# Editing an antibody Fv against a UPF0033 domain-containing protein

Target sequence, from Alphaproteobacteria: MEKTDNETINWFFKLRMSFMTKVVDIIADYVINAEGLLCPMPVLKLAKKATQVEEGAVILLRATDPMSPLDSEHFCGKKGYEFLGVNVQKIENIEVFLIKIRVKNVKK

Starting antibody Fv: VH: QVQLVQSGAEVKKPGSSVKVSCKASGGIFSEYLYSWVRQAPGQGLEWMGSIVLLIDYTNYAQKFQGRVTITADESTSTAYMELSSLRSEDTAVYYCARNDDDAMAHWGQGTLVTVSS VL: DIQMTQSPSSVSASVGDRVTITCRASQGISFYLNWYQQKPGKAPKLLIYAASSLHSGVPSRFSGSGSGTDFTLTISSLQPEDFATYYCQQPYSSPTFGQGTKVEIK

The site on this UPF0033 domain-containing protein combined a loop, Gly36 to Pro40, with helices bearing hydrophobic Met41, Val43, Leu44 and Phe75 and positively charged Lys45, Lys48, Lys78 and Lys79. Initially, light-chain Tyr32 and Tyr92 lay against the loop, hydrophobic heavy-chain residues covered target Pro40 and Leu44, and heavy-chain Glu31, Asp56 and Asp101 paired with target Lys79, Lys78 and Lys48, respectively.

All structures and binding effects here were computed; none were measured. Numbering is sequential along each chain and follows no antibody scheme.

## Step 1

Following heavy-chain p.Ile55Tyr and p.Asp101Thr with light-chain p.Tyr32Asp, predicted affinity decreased relative to the starting design, which remained the current lead.

Heavy-chain Ile55 had touched target Pro40, Val43 and His74, while light-chain Tyr32 had hydrogen-bonded to the backbone of target Glu35. The edits replaced both and removed the charge facing target Lys48. The variant could not be placed reliably, leaving the cause unresolved.

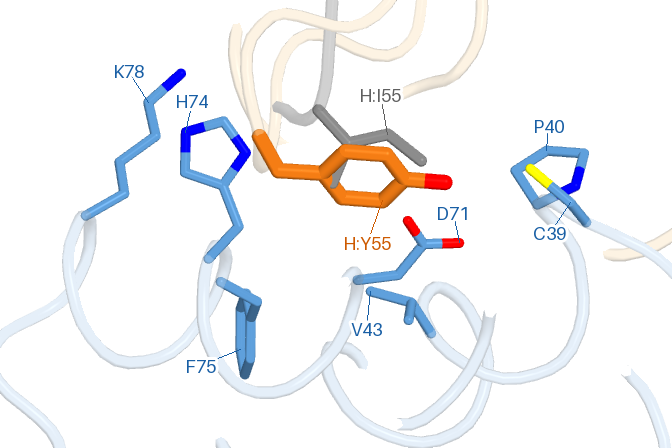
Heavy-chain p.Ile55Tyr is shown with the old side chain gray, the new one orange, and target residues, including Pro40, Val43 and His74, blue. Throughout, dashed lines are the polar contacts of just the one model drawn; the text goes by what most predictions agree on, which may be fewer bonds.

## Step 2

The model suggested that heavy-chain p.Ile55Gln hindered recognition of the target, so the current lead stayed.

Glutamine put a polar amide where isoleucine had met target Pro40 and Val43. That nonpolar patch probably suited a hydrocarbon better, although no dependable structure emerged to confirm it.

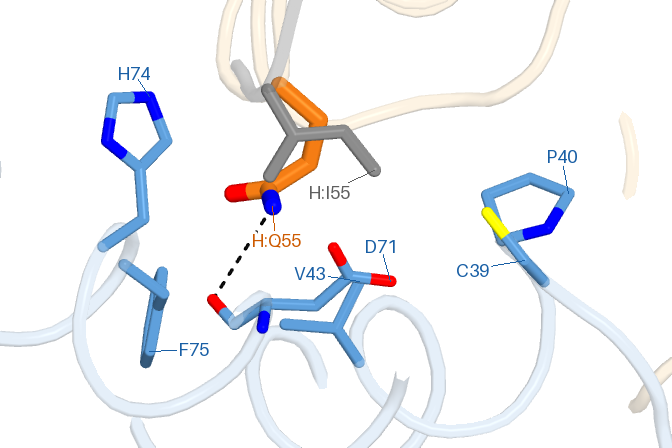
Heavy-chain p.Ile55Gln is shown with target Pro40, Val43 and His74.

## Step 3

With heavy-chain p.Asp100Glu and light-chain p.Tyr92Phe, the binder was predicted to underperform the current lead.

Heavy-chain Asp100 had only grazed target Lys48. Light-chain Tyr92 had rested along target Gly36 to Leu38, hydrogen-bonding to the Gly36 backbone. Losing its hydroxyl or lengthening the acid might have mattered, but the new arrangement was uncertain.

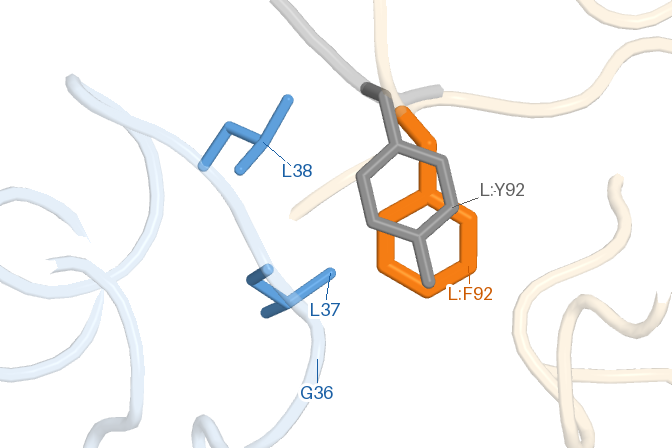
Light-chain p.Tyr92Phe is shown with target Gly36, Leu37 and Leu38.

## Step 4

Computed affinity following heavy-chain p.Glu31Phe fell below that of the current lead.

The glutamate had formed a salt bridge with target Lys79, which an uncharged ring cannot do. This was a plausible cause, though the model gave no trustworthy placement for the variant.

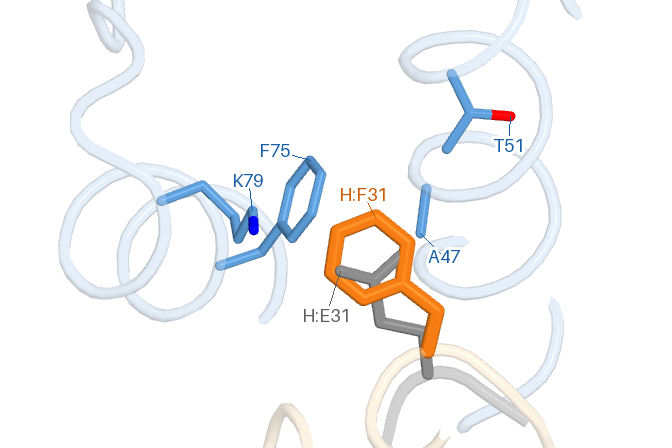
Heavy-chain p.Glu31Phe is shown with target Phe75 and Lys79.

## Step 5

The model suggested that heavy-chain p.Leu33Met with light-chain p.Tyr92His greatly enhanced recognition, and this design became the current lead.

The binder shifted on the target. Where leucine had touched target Leu44, the longer, flexible methionine met Pro40 and Met41, perhaps fitting that hydrophobic surface better. The histidine kept only target Leu38, giving up the hydrogen bond to Gly36. Heavy-chain Glu31 moved from target Lys79 to Lys48, and heavy-chain Leu54 from target Phe75 to Leu44 and Ala47. Neither edit could be credited alone.

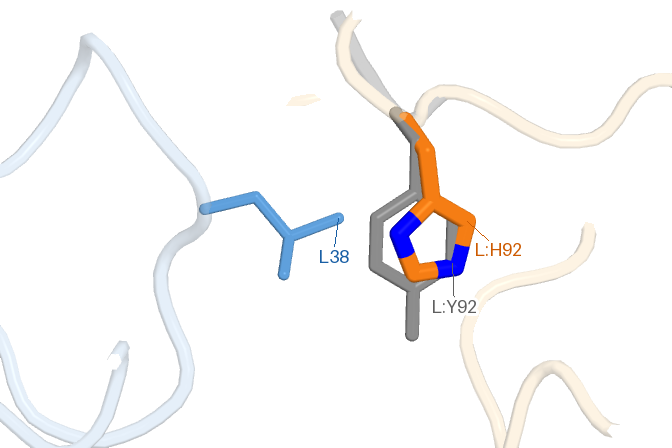
Light-chain p.Tyr92His is shown with target Leu38, the old binder laid onto the new pose.

## Step 6

With heavy-chain p.Glu31Asn, the binder was predicted to perform about like the current lead, which was kept.

Glutamate had lain against target Lys48; after another shift, asparagine hydrogen-bonded to target Lys79. Heavy-chain Leu54 lost target Leu44, Ala47 and Lys48, while heavy-chain Met33 and Val52 gained target Leu44 and Pro40, respectively. Gains and losses apparently balanced.

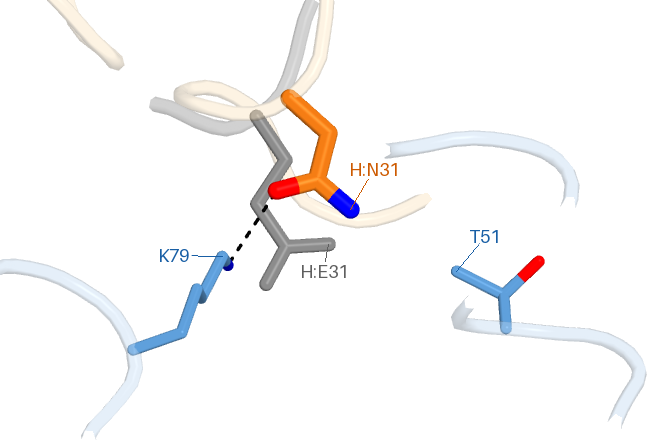
Heavy-chain p.Glu31Asn is shown with target Thr51 and Lys79, the old binder laid onto the new pose.

## Step 7

Following heavy-chain p.Ser30Lys and p.Val52Ile with light-chain p.His92Tyr, predicted affinity increased over the current lead, and all three edits were carried forward.

The contacts offered little explanation. Heavy-chain position 30 still had no stable partner, heavy-chain position 52 still met target Leu44, and the restored tyrosine met target Leu38 as histidine had. Histidine was evidently dispensable here, hinting that methionine had mattered more in step 5.

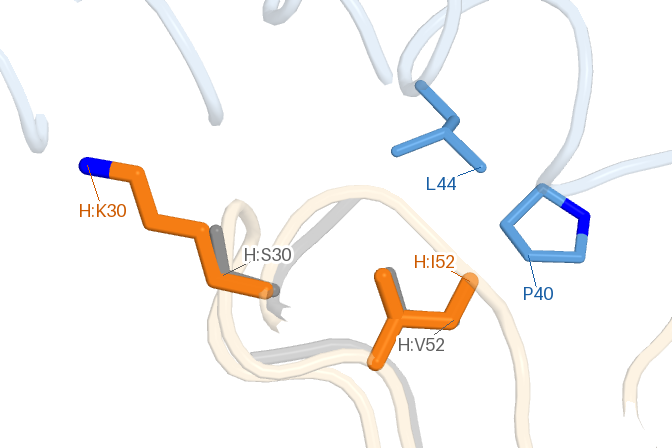
Heavy-chain p.Val52Ile and p.Ser30Lys are shown with target Pro40 and Leu44.

## Step 8

The model suggested that heavy-chain p.Met33Tyr severely hindered recognition relative to the current lead.

Tyrosine touched the same target residues, Pro40 and Met41. Nearby, heavy-chain Ile52 gained target Pro40, and heavy-chain Ile55 lost target Leu44. The rigid, hydroxyl-bearing ring probably fitted less well than methionine: keeping the same neighbours need not mean keeping the same fit.

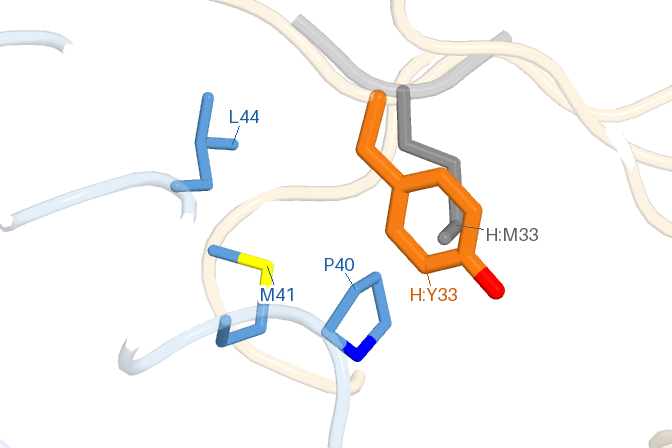
Heavy-chain p.Met33Tyr is shown with target Pro40, Met41 and Leu44.

## Step 9

With heavy-chain p.Ile52Pro, p.Leu54Phe and p.Asp101Glu, the binder was predicted to fall far short of the current lead.

Isoleucine and leucine had shared target Leu44, and the aspartate by now paired with target Lys45. Proline restricts the backbone, phenylalanine adds bulk and glutamate moves the charge outward. Any could have disturbed the fit, and no reliable complex was obtained.

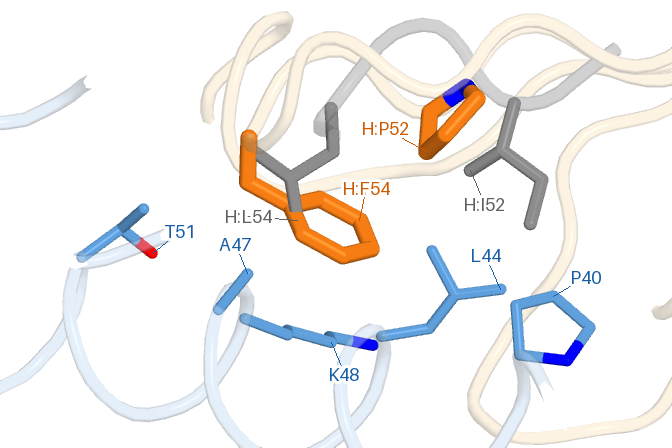
Heavy-chain p.Leu54Phe and p.Ile52Pro are shown with target Leu44, Ala47 and Lys48.

## Step 10

Modelled affinity increased following heavy-chain p.Asp102Asn, and the variant became the current lead.

Both residues lay against target Leu38 and hydrogen-bonded to its backbone, so the contacts did not explain the gain. Possibly a neutral amide cost less to withdraw from water than a charged carboxylate of similar shape.

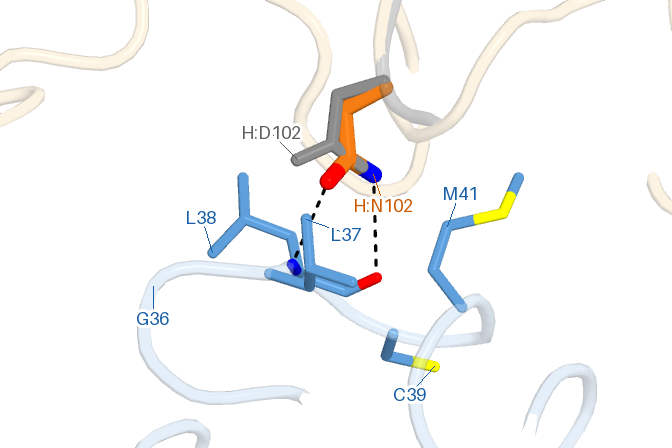
Heavy-chain p.Asp102Asn is shown with target Gly36 to Cys39 and Met41.

## Step 11

The model suggested that heavy-chain p.Asp101Ala with light-chain p.Phe31Ser and p.Pro91Leu greatly hindered recognition, so the current lead stood.

Alanine gave up the salt bridge to target Lys45 and contact with Leu37. Heavy-chain Asn102 also lost target Leu38, and heavy-chain Leu54 lost target Leu44. The two light-chain residues had only brushed the target, but might have supported the binder's loops, so the lost charge was just one candidate.

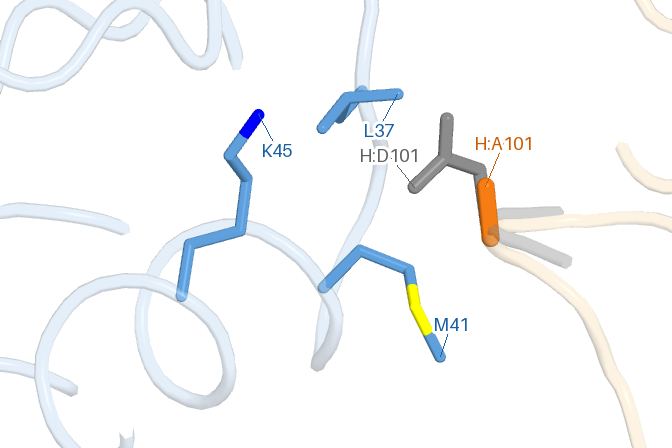
Heavy-chain p.Asp101Ala is shown with target Leu37, Met41 and Lys45.

## Step 12

With heavy-chain p.Glu31Asp and light-chain p.Tyr32Glu, the binder was computed to underperform the current lead.

The shorter heavy-chain acid preserved a salt bridge with target Lys48. The light-chain glutamate still touched target Leu38 but lost tyrosine's contact and hydrogen bond with Gly36, and heavy-chain Asp101 lost its pairing with target Lys45. These losses seemingly outweighed new loop contacts made by heavy-chain Asn102.

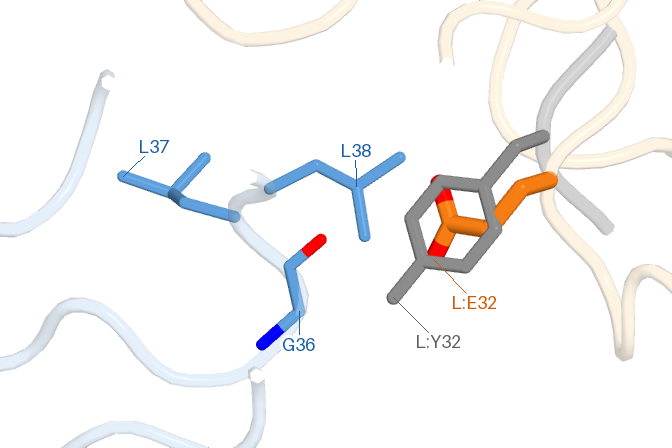
Light-chain p.Tyr32Glu is shown with target Gly36, Leu37 and Leu38.

## Step 13

Following heavy-chain p.Tyr57Leu and p.Asp101Gln, predicted affinity dropped far below that of the current lead.

Leucine retained tyrosine's contact with target Pro40. Glutamine still touched target Leu37 but could not form the salt bridge to Lys45. The missing charge seemed the likelier cause, though the edits were not separated.

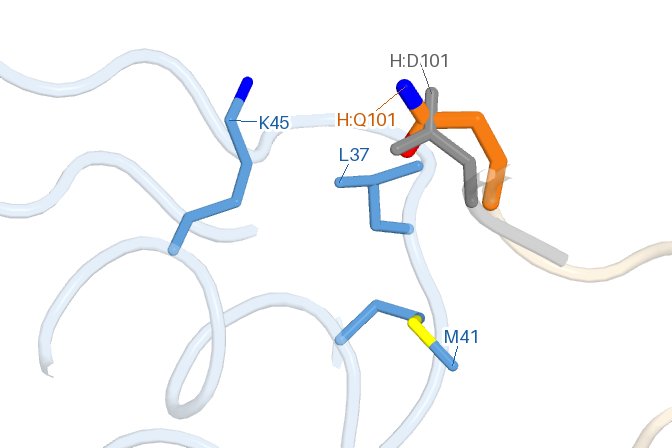
Heavy-chain p.Asp101Gln is shown with target Leu37, Met41 and Lys45.

## Step 14

The model suggested that heavy-chain p.Tyr57Leu and p.Asn99Leu with light-chain p.Tyr92Asp left recognition about unchanged, and the current lead was retained.

Heavy-chain Leu57 again met target Pro40. Heavy-chain Leu99 made fuller contact with target Met41, perhaps offsetting the retreat of light-chain Asp92 from target Leu38. Tolerance of the shared edit pointed further toward heavy-chain p.Asp101Gln as the problem in step 13, though compensation here remained possible.

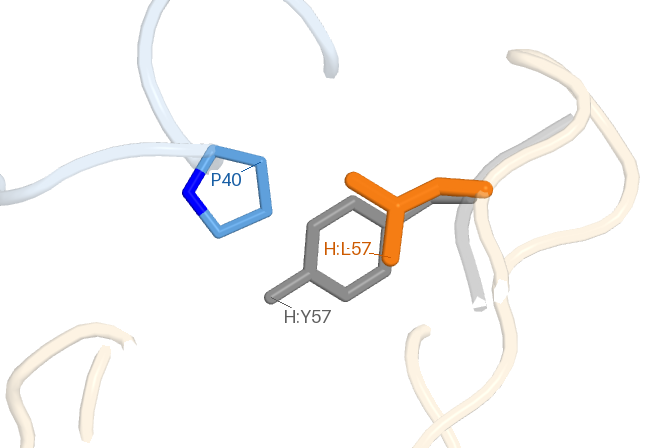
Heavy-chain p.Tyr57Leu is shown with target Pro40.

## Step 15

With heavy-chain p.Asn102Lys and light-chain p.Tyr32Pro, the binder was predicted to underperform the current lead by a wide margin.

Asparagine and tyrosine had hydrogen-bonded to the target backbone at Leu38 and Gly36, respectively. Lysine found no lasting partner, and proline merely skimmed the loop. Heavy-chain Glu31 also lost its salt bridge with target Lys48, and heavy-chain Met33 lost target Met41, suggesting that releasing the loop loosened the wider interface.

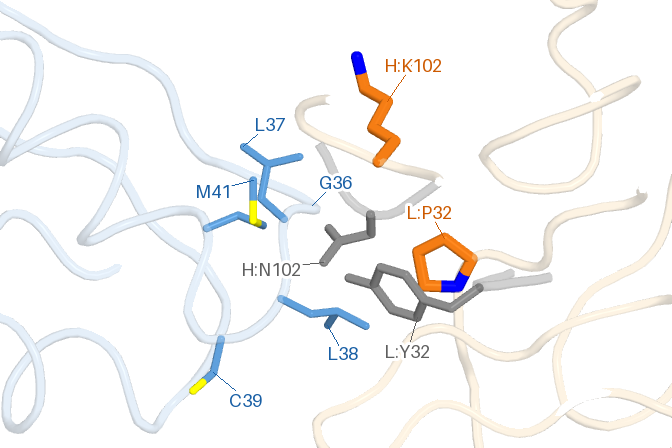
Heavy-chain p.Asn102Lys and light-chain p.Tyr32Pro are shown with target Gly36 to Cys39 and Met41.

## The final design

The best design came from step 10 and was predicted to bind far better than the start, with a confidently modelled interface. It carried heavy-chain p.Ser30Lys, p.Leu33Met, p.Val52Ile and p.Asp102Asn, with the original light chain.

Final sequence: VH: QVQLVQSGAEVKKPGSSVKVSCKASGGIFKEYMYSWVRQAPGQGLEWMGSIILLIDYTNYAQKFQGRVTITADESTSTAYMELSSLRSEDTAVYYCARNDDNAMAHWGQGTLVTVSS VL: DIQMTQSPSSVSASVGDRVTITCRASQGISFYLNWYQQKPGKAPKLLIYAASSLHSGVPSRFSGSGSGTDFTLTISSLQPEDFATYYCQQPYSSPTFGQGTKVEIK

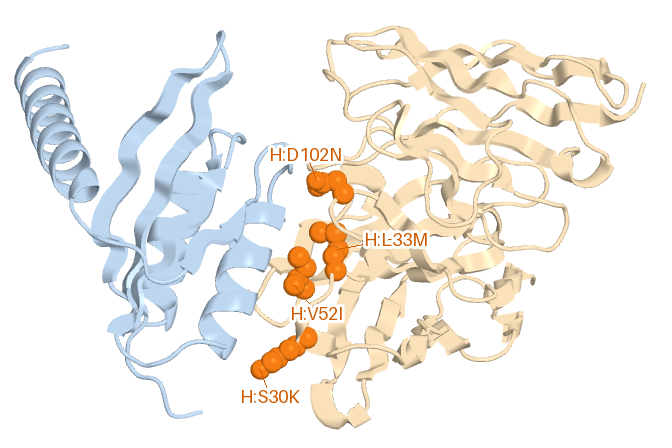
The whole final complex is shown with the target pale blue, the binder pale orange, and side chains differing from the start as orange spheres.

## What this target wants from a binder

Over target Pro40, Met41 and Leu44, the predictions favored aliphatic side chains: flexible heavy-chain Met33, accompanied by Ile52, Leu54 and Ile55. Along the target loop, they favored neutral hydrogen-bonding groups, with heavy-chain Asn102 at target Leu38 and light-chain Tyr32 at target Gly36.

They also favored heavy-chain Asp101 opposite target Lys45. Every design replacing it fared worse, even with glutamate, although each carried other edits. Heavy-chain position 31 accepted asparagine, and heavy-chain 57 and light-chain 92 tolerated some changes in combination.

The clearest things to avoid, judging from single-edit predictions, were tyrosine at heavy-chain 33 and, in the starting design, phenylalanine at heavy-chain 31 or glutamine at heavy-chain 55. Combined edits argued more tentatively against acids or proline at light-chain 32 and lysine at heavy-chain 102.